The target was an SEA domain-containing protein from Diploscapter pachys, possibly just one domain of it.

Target sequence: MGVPIFAALTLTYIYHATLNLPDLPYSHDLRRAGSEEFRKTARSLSTAIYDLIGDLPGEHRIAVNEFRYHQVLGTLVYLDIYAEKHNHEVHQRLHEAVENGKIGNFTLSNEGFVFRVVRGSFHLILLSKHEVYRDFC

Starting nanobody, numbered sequentially like the target: QVQLVESGGGLVQSGDSLRLSCTASGRDFSSMVMGWYRQAPGKRRELVADILLSGKGVYADSVKGRFTISRDNTKDTVYLQMNSLKPEDTAVYYCNADDLDYADNYWGKGTQVTVSS

Predicted complex (target, then binder):
Amino acid sequence: MGVPIFAALTLTYIYHATLNLPDLPYSHDLRRAGSEEFRKTARSLSTAIYDLIGDLPGEHRIAVNEFRYHQVLGTLVYLDIYAEKHNHEVHQRLHEAVENGKIGNFTLSNEGFVFRVVRGSFHLILLSKHEVYRDFC
Amino acid sequence: QVQLVESGGGLVQSGDSLRLSCTASGRDFSSMVMGWYRQAPGKRRELVADILLSGKGVYADSVKGRFTISRDNTKDTVYLQMNSLKPEDTAVYYCNADDLDYADNYWGKGTQVTVSS
């Protein structure tokens, strides 16, 4: 019998990143976080980022926040990487992917790459990939 | 927040040159795509030029070869050099900042450029 389980995770770092995806067509549906197009694209990008940095120590979670259109650069994506520990390799690996011009199946351009680190206390509510009930005494 | 202050507009003759300046304050200028837009009376605001983070300029077809956009990140300032001005260039020129870090967009108050024949 499956029931929802919420796992609370406290992470102390956010990496704010802007990436330029010039070959990703922009659409009204891509802008809408509830759309199938947004969810599929965000999942594919999150997987590619996790493949790049997920072996670094500590827990990591990827949140794709928004796709926007820039009239010169094309599609931009704004995303956060939440982490338990700060690791300078997160920036280094993203920068290398931008210099190589791709991440997963996405083309990257260096004209729209921005990266910033924030320290704090960030609480995430996670669901497992299947629903599991969590009892409280 | 970002504030943008334009200067350098004025009244000139056809064929003259002008240089517009726009100084930004409040946030990291180096993460902004800066641009100049213009709006003539009764018309829509249109792109004149953008300057990317690398310093590469992108221009509207109507100004290519006559206008040059540049930036000085040490002064938080973008420039528009306007050569061979035509009466058709008469407009209010607006500075624009697209802050790629915070996903915010800002506009200046504009500066009037008038080109008489």

All structures and binding changes here were computed by a model, not measured.

## Step 1: A103F

The first substitution, A103F, enlarged a CDR3 alanine that touched the target's R68 and Y78 and made a backbone hydrogen bond to R68. The model's guess was that it strengthened binding, and the variant became the incumbent.

F103 lost that hydrogen bond but reached the target's T18, E66, L76 and V77 as well. Elsewhere, the binder's D98 gained a salt bridge to R68, while its Y37 lost a hydrogen bond to Q71. The ring probably covered a patch of strand that alanine had left bare.

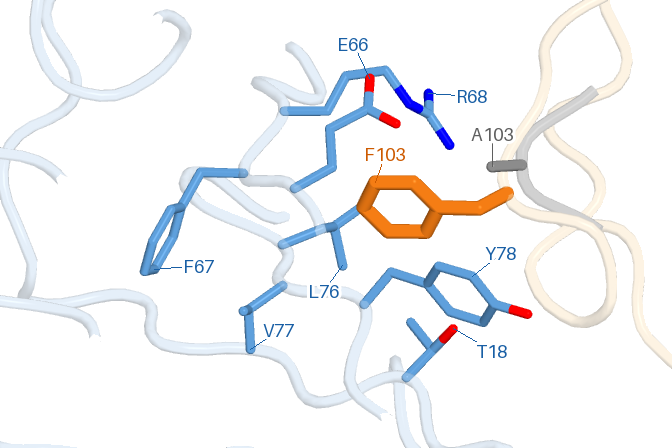
A103F, with the old side chain in gray, the new one in orange, and target residues including R68, L76 and Y78 in blue. The close-ups each come from a single predicted structure, whose polar contacts are dashed; the text follows the consensus of the predictions, so the two can differ.

## Step 2: S31N, L53F, D101W, F103G

S31N (CDR1) and L53F (CDR2) changed residues that grazed the target's V114. In CDR3, D101W removed a salt bridge to the target's R116, and F103G removed the new ring. This binder was predicted to be far looser than the incumbent.

The model could not place it reliably. Losing the ring and the charge was a plausible cause, though the substitutions could not be separated.

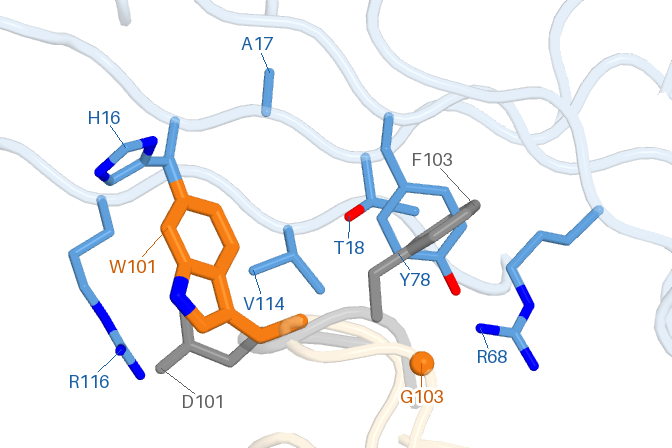
D101W and F103G, with the target's R68, Y78, V114 and R116.

## Step 3: K56R, D98Q, D101L, F103A

K56R changed a CDR2 lysine that brushed the target's E111. D98Q and D101L neutralized the partners of the target's R68 and R116, and F103A restored the original alanine. The predicted effect on binding was unfavorable.

R56 formed a salt bridge with E111, Q98 hydrogen-bonded to the target's H70, and L101 lay against H16, V114 and R116. These gains apparently fell short of replacing the aspartates' charge pairing and the ring's reach.

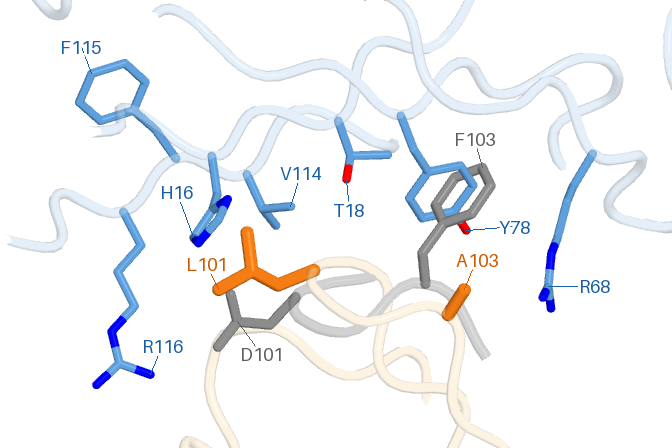
F103A and D101L, with the target's R68, Y78, V114 and R116.

## Step 4: D101L

D101L was then tried alone, replacing the aspartate that touched the target's V114 and paired with R116. Afterward, predicted affinity was much lower.

Leucine still touched both residues but could not form a salt bridge. The binder's D98 also lost its pairing with R68, and new hydrogen bonds from Y37, D98 and Y102 apparently did not compensate. The previous step's milder decline suggested that the cost of this leucine depended on its surroundings.

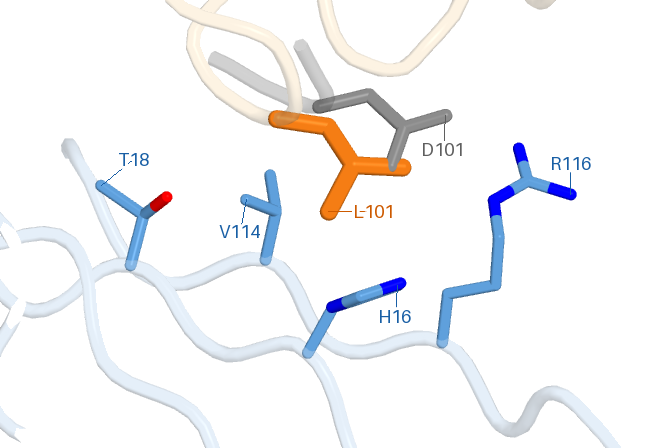
D101L beside the target's V114 and R116.

## Step 5: D50A, D101H, Y102W, F103K

D50A shortened a CDR2 residue resting on the target's V72. D101H and Y102W changed neighbors of the target's R116, and F103K replaced the ring lying across L76 and Y78. The model expected much weaker binding.

A50 still touched V72, H101 hydrogen-bonded to R116, and W102 leaned against it. K103 formed a salt bridge with the target's E66 but otherwise kept only Y78. A flexible, charged chain was probably a poor stand-in for a broad ring, although the other substitutions may have contributed.

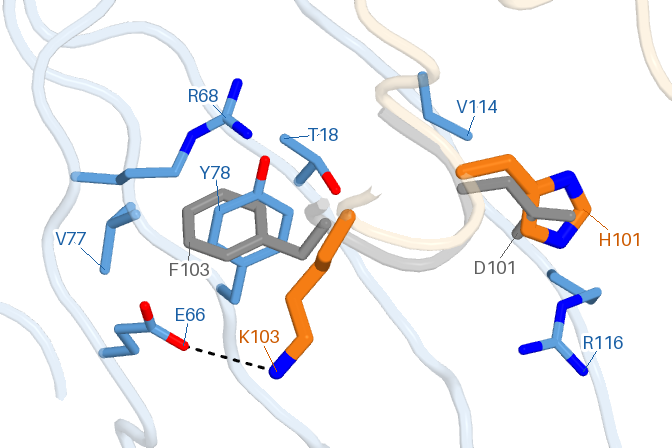
F103K and D101H, with the target's E66, Y78 and R116.

## Step 6: D98N, D101F

D98N and D101F took the charge off the CDR3 aspartates paired with the target's R68 and R116. The result was likely a far looser binder than the incumbent.

No trustworthy complex emerged. The pair may have given up electrostatic attraction while adding nothing useful elsewhere.

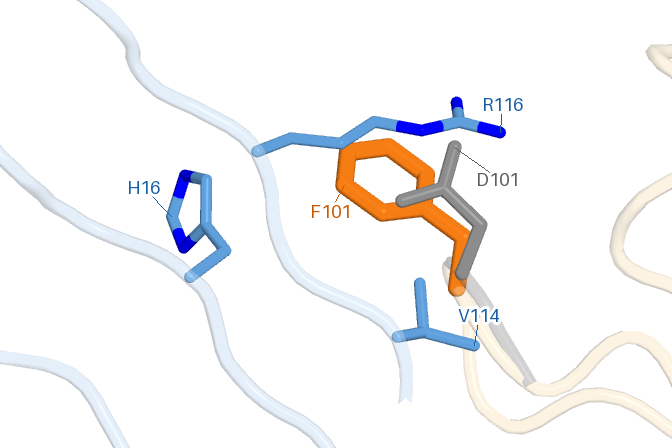
D101F near the target's H16, V114 and R116.

## Step 7: L53A, L100K

L53A trimmed a residue in slight contact with the target's E111, F113 and V114. L100K changed a CDR3 leucine that sat against T18, G112 and V114, its backbone hydrogen-bonded to T18. The computed verdict was strongly unfavorable.

The model found no dependable pose. Lysine may have been ill suited to leucine's snug site, but L53A could also have mattered.

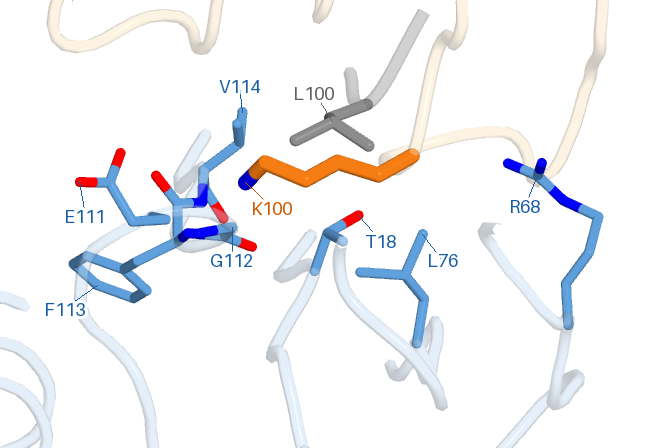
L100K laid onto the incumbent's pose, near the target's T18, G112 and V114.

## Step 8: L53R, S54A, L100S, F103I

In CDR2, L53R added charge near the target's E111, and S54A removed a hydroxyl hydrogen-bonded to it. L100S and F103I shrank the CDR3 side chains resting on T18 and its surroundings. With these substitutions, expected affinity fell sharply.

The binder's placement was uncertain. Reducing both hydrophobic residues plausibly took away too much contact surface.

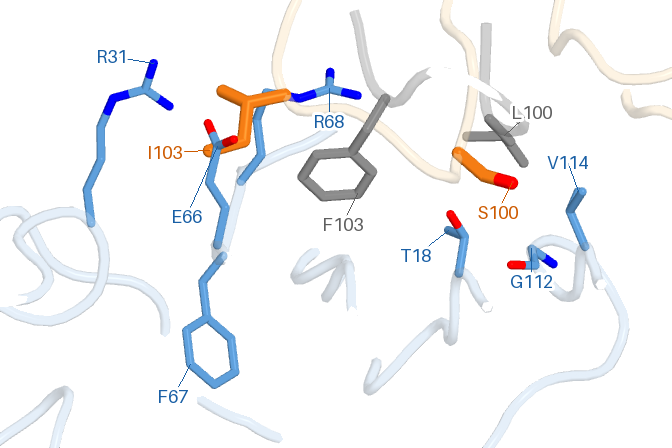
F103I and L100S laid onto the incumbent's pose, with the target's T18, R68 and V114.

## Step 9: S54R, V58L, D98T, Y102W

S54R replaced the serine bonded to the target's E111, and V58L enlarged a CDR2 contact with V72. D98T removed the charge facing R68, while Y102W enlarged a ring that skimmed R116. The prediction was that binding weakened greatly.

Without a reliable pose, the contacts offered no explanation, and no single substitution could be blamed.

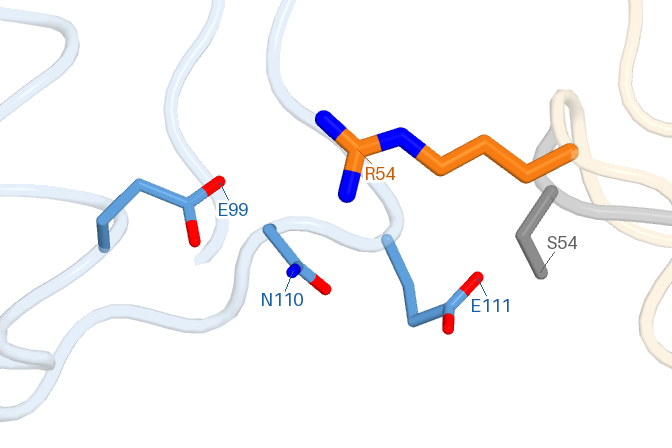
S54R with the target's E99, N110 and E111.

## Step 10: S31N

S31N was tested by itself, at the CDR1 position that just reached the target's V114. The modelled binding was about on par with the incumbent's, and the substitution was not kept.

Asparagine made the same glancing contact. This position probably lay too near the edge for a modest polar swap to matter.

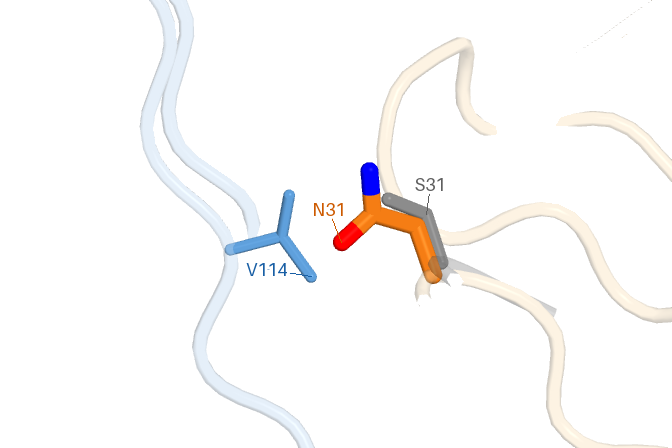
S31N beside the target's V114.

## Step 11: V58P

V58P put proline in place of the CDR2 valine touching the target's V72. Its predicted effect was highly unfavorable.

The model could not settle on a binding position. Proline restricts the backbone and lacks an amide hydrogen, so it may have distorted this stretch of the nanobody.

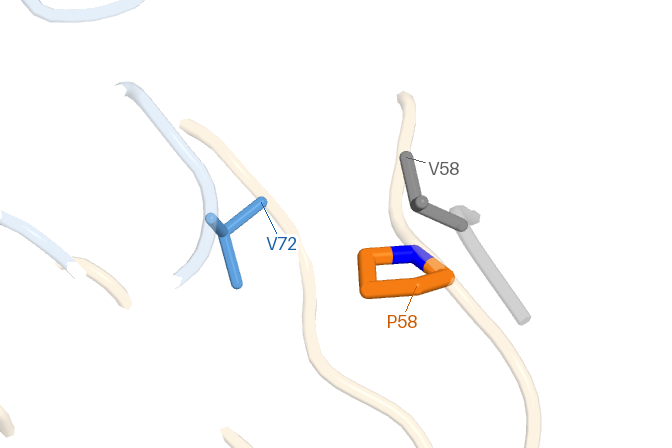
V58P next to the target's V72.

## Step 12: L52E, Y102F

L52E introduced an acid where a CDR2 leucine met the target's L73 and E111. Y102F removed the hydroxyl from the ring near R116. After this pair, computed affinity was far lower.

No convincing arrangement was found. Glutamate would suit neither a greasy leucine nor another glutamate as a neighbor, although the effect of Y102F was not isolated.

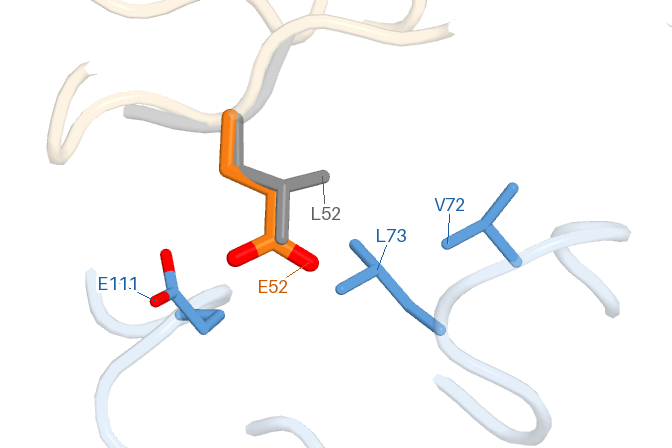
L52E laid onto the incumbent's pose, with the target's V72, L73 and E111.

## Step 13: L100I

L100I moved a methyl branch on the leucine nestled against the target's T18, G112 and V114. The model's guess was a large loss of binding.

Even this conservative swap left no credible pose. Isoleucine branches next to the backbone, which may have spoiled the fit or the loop's shape. Together with the lysine and serine variants, it suggested that hydrophobicity alone was not enough here.

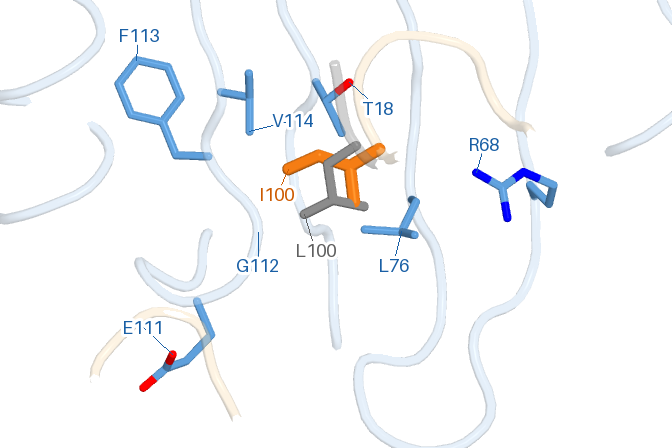
L100I laid onto the incumbent's pose, among the target's T18, G112 and V114.

## Step 14: S54E, N105D

S54E replaced the serine hydrogen-bonded to the target's E111, and N105D changed a CDR3 residue on the fringe of R68. This binder was expected to be much looser than the incumbent.

Its position could not be modelled with confidence. Repulsion between the binder's E54 and the target's E111 was one possible reason, though N105D came with it.

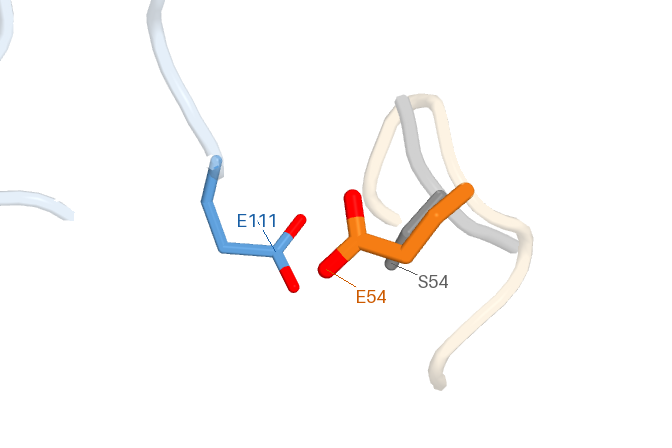
S54E laid onto the incumbent's pose, beside the target's E111.

## Step 15: S54R, K56R, D98H, D101A

S54R and K56R placed arginines at CDR2 positions that contacted the target's E111. D98H and D101A removed the aspartates paired with R68 and R116. The predicted effect was favorable, and this variant became the incumbent.

R54 formed a salt bridge with the target's E99, touched N110 and made a backbone hydrogen bond to E111, while R56 paired with E111. H98 rested against the target's H70 and hydrogen-bonded to it, and A101 made only light contacts. The binder's D50 and V58 left V72, which L52 now touched.

The interface seemed to have traded charge pairs in CDR3 for others in CDR2, so the aspartates were dispensable in this setting. Both arginines had appeared separately in poorer variants, and no one substitution could take the credit.

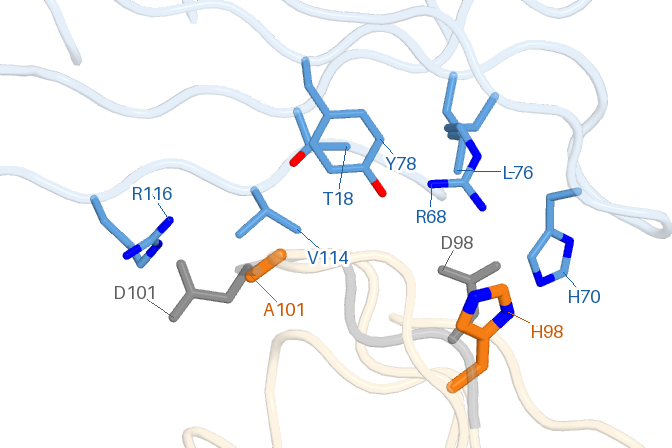
D101A and D98H, with the target's R68, H70, V114 and R116.

## Step 16: R54L, Y102W

R54L replaced the arginine contacting the target's E99, N110 and E111. Y102W changed a tyrosine that now hydrogen-bonded to R116. With both in place, predicted affinity was lower.

L54 kept only N110, and W102 touched R116 without the hydrogen bond. The binder's L100 also lost a backbone hydrogen bond to Y78. These polar losses probably outweighed gains such as a hydrogen bond from its D50 to the target's Q71.

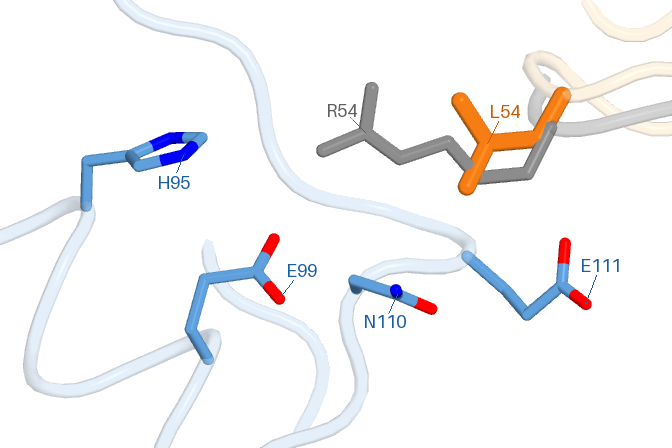
R54L with the target's E99, N110 and E111.

## Step 17: S31N, F103Y

S31N returned, at a position now resting against the target's V114. F103Y added a hydroxyl to the ring touching R68, Y69, L76 and Y78. The model expected stronger binding, and both substitutions were kept.

N31 still touched V114, while Y103 retained the ring's contacts and hydrogen-bonded to the backbone of the target's Y69. The binder's R56 lost its salt bridge with E111. The added hydrogen bond was a plausible explanation, since S31N had been neutral earlier, but F103Y was never tested alone.

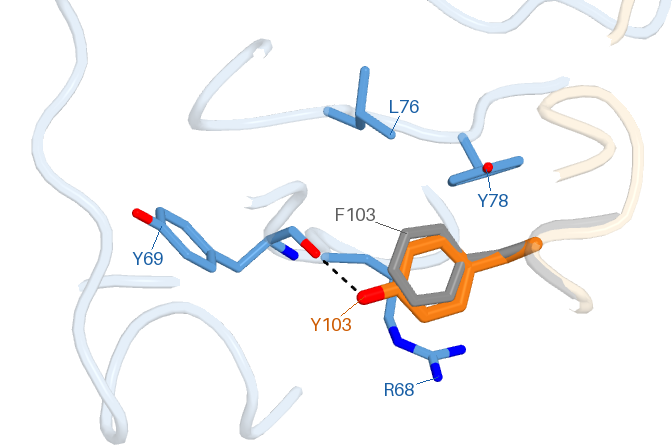
F103Y with the target's R68, Y69, L76 and Y78.

## What the predictions favored

The step 17 design was the best overall, with a confidently modelled interface and far better predicted binding than the start. It carried S31N, S54R, K56R, D98H, D101A and A103Y.

Final sequence: QVQLVESGGGLVQSGDSLRLSCTASGRDFSNMVMGWYRQAPGKRRELVADILLRGRGVYADSVKGRFTISRDNTKDTVYLQMNSLKPEDTAVYYCNAHDLAYYDNYWGKGTQVTVSS

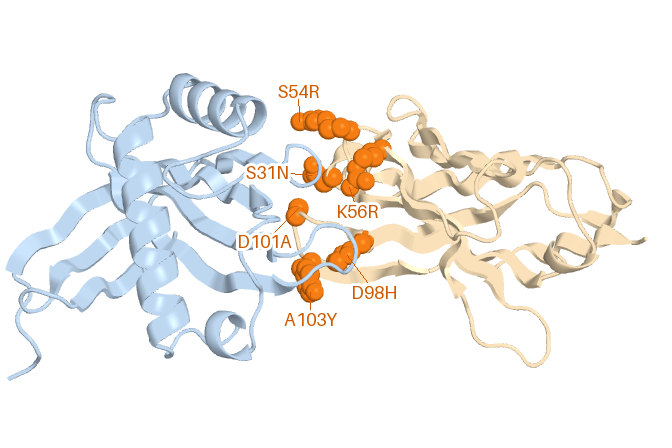
The final complex, with the target in pale blue, the binder in pale orange, and side chains that differ from the start as orange spheres.

In CDR3, the predictions favored an aromatic ring at 103 across the target's R68, L76 and Y78, with tyrosine also bonding to Y69. They favored leucine at 100, its backbone bonded to the target's T18 and Y78. The best combination also had histidine at 98 against H70 and tyrosine at 102 against R116.

In CDR2, they favored leucines at 52 and 53 along the target's V72, L73, E111 and G112. Arginine suited 54 near the acidic E111, although the final model retained neither its salt bridge nor that of R56. The binder's framework Y37 hydrogen-bonded to Q71, and position 31 accepted serine or asparagine.

The clearest things to avoid were isoleucine at 100, proline at 58 and a lone leucine substitution at 101. On evidence from combined substitutions, the predictions also disfavored acids facing E111 and non-aromatic residues at 103. Removing the CDR3 aspartates was favored only as a package, with histidine at 98, alanine at 101 and both CDR2 arginines.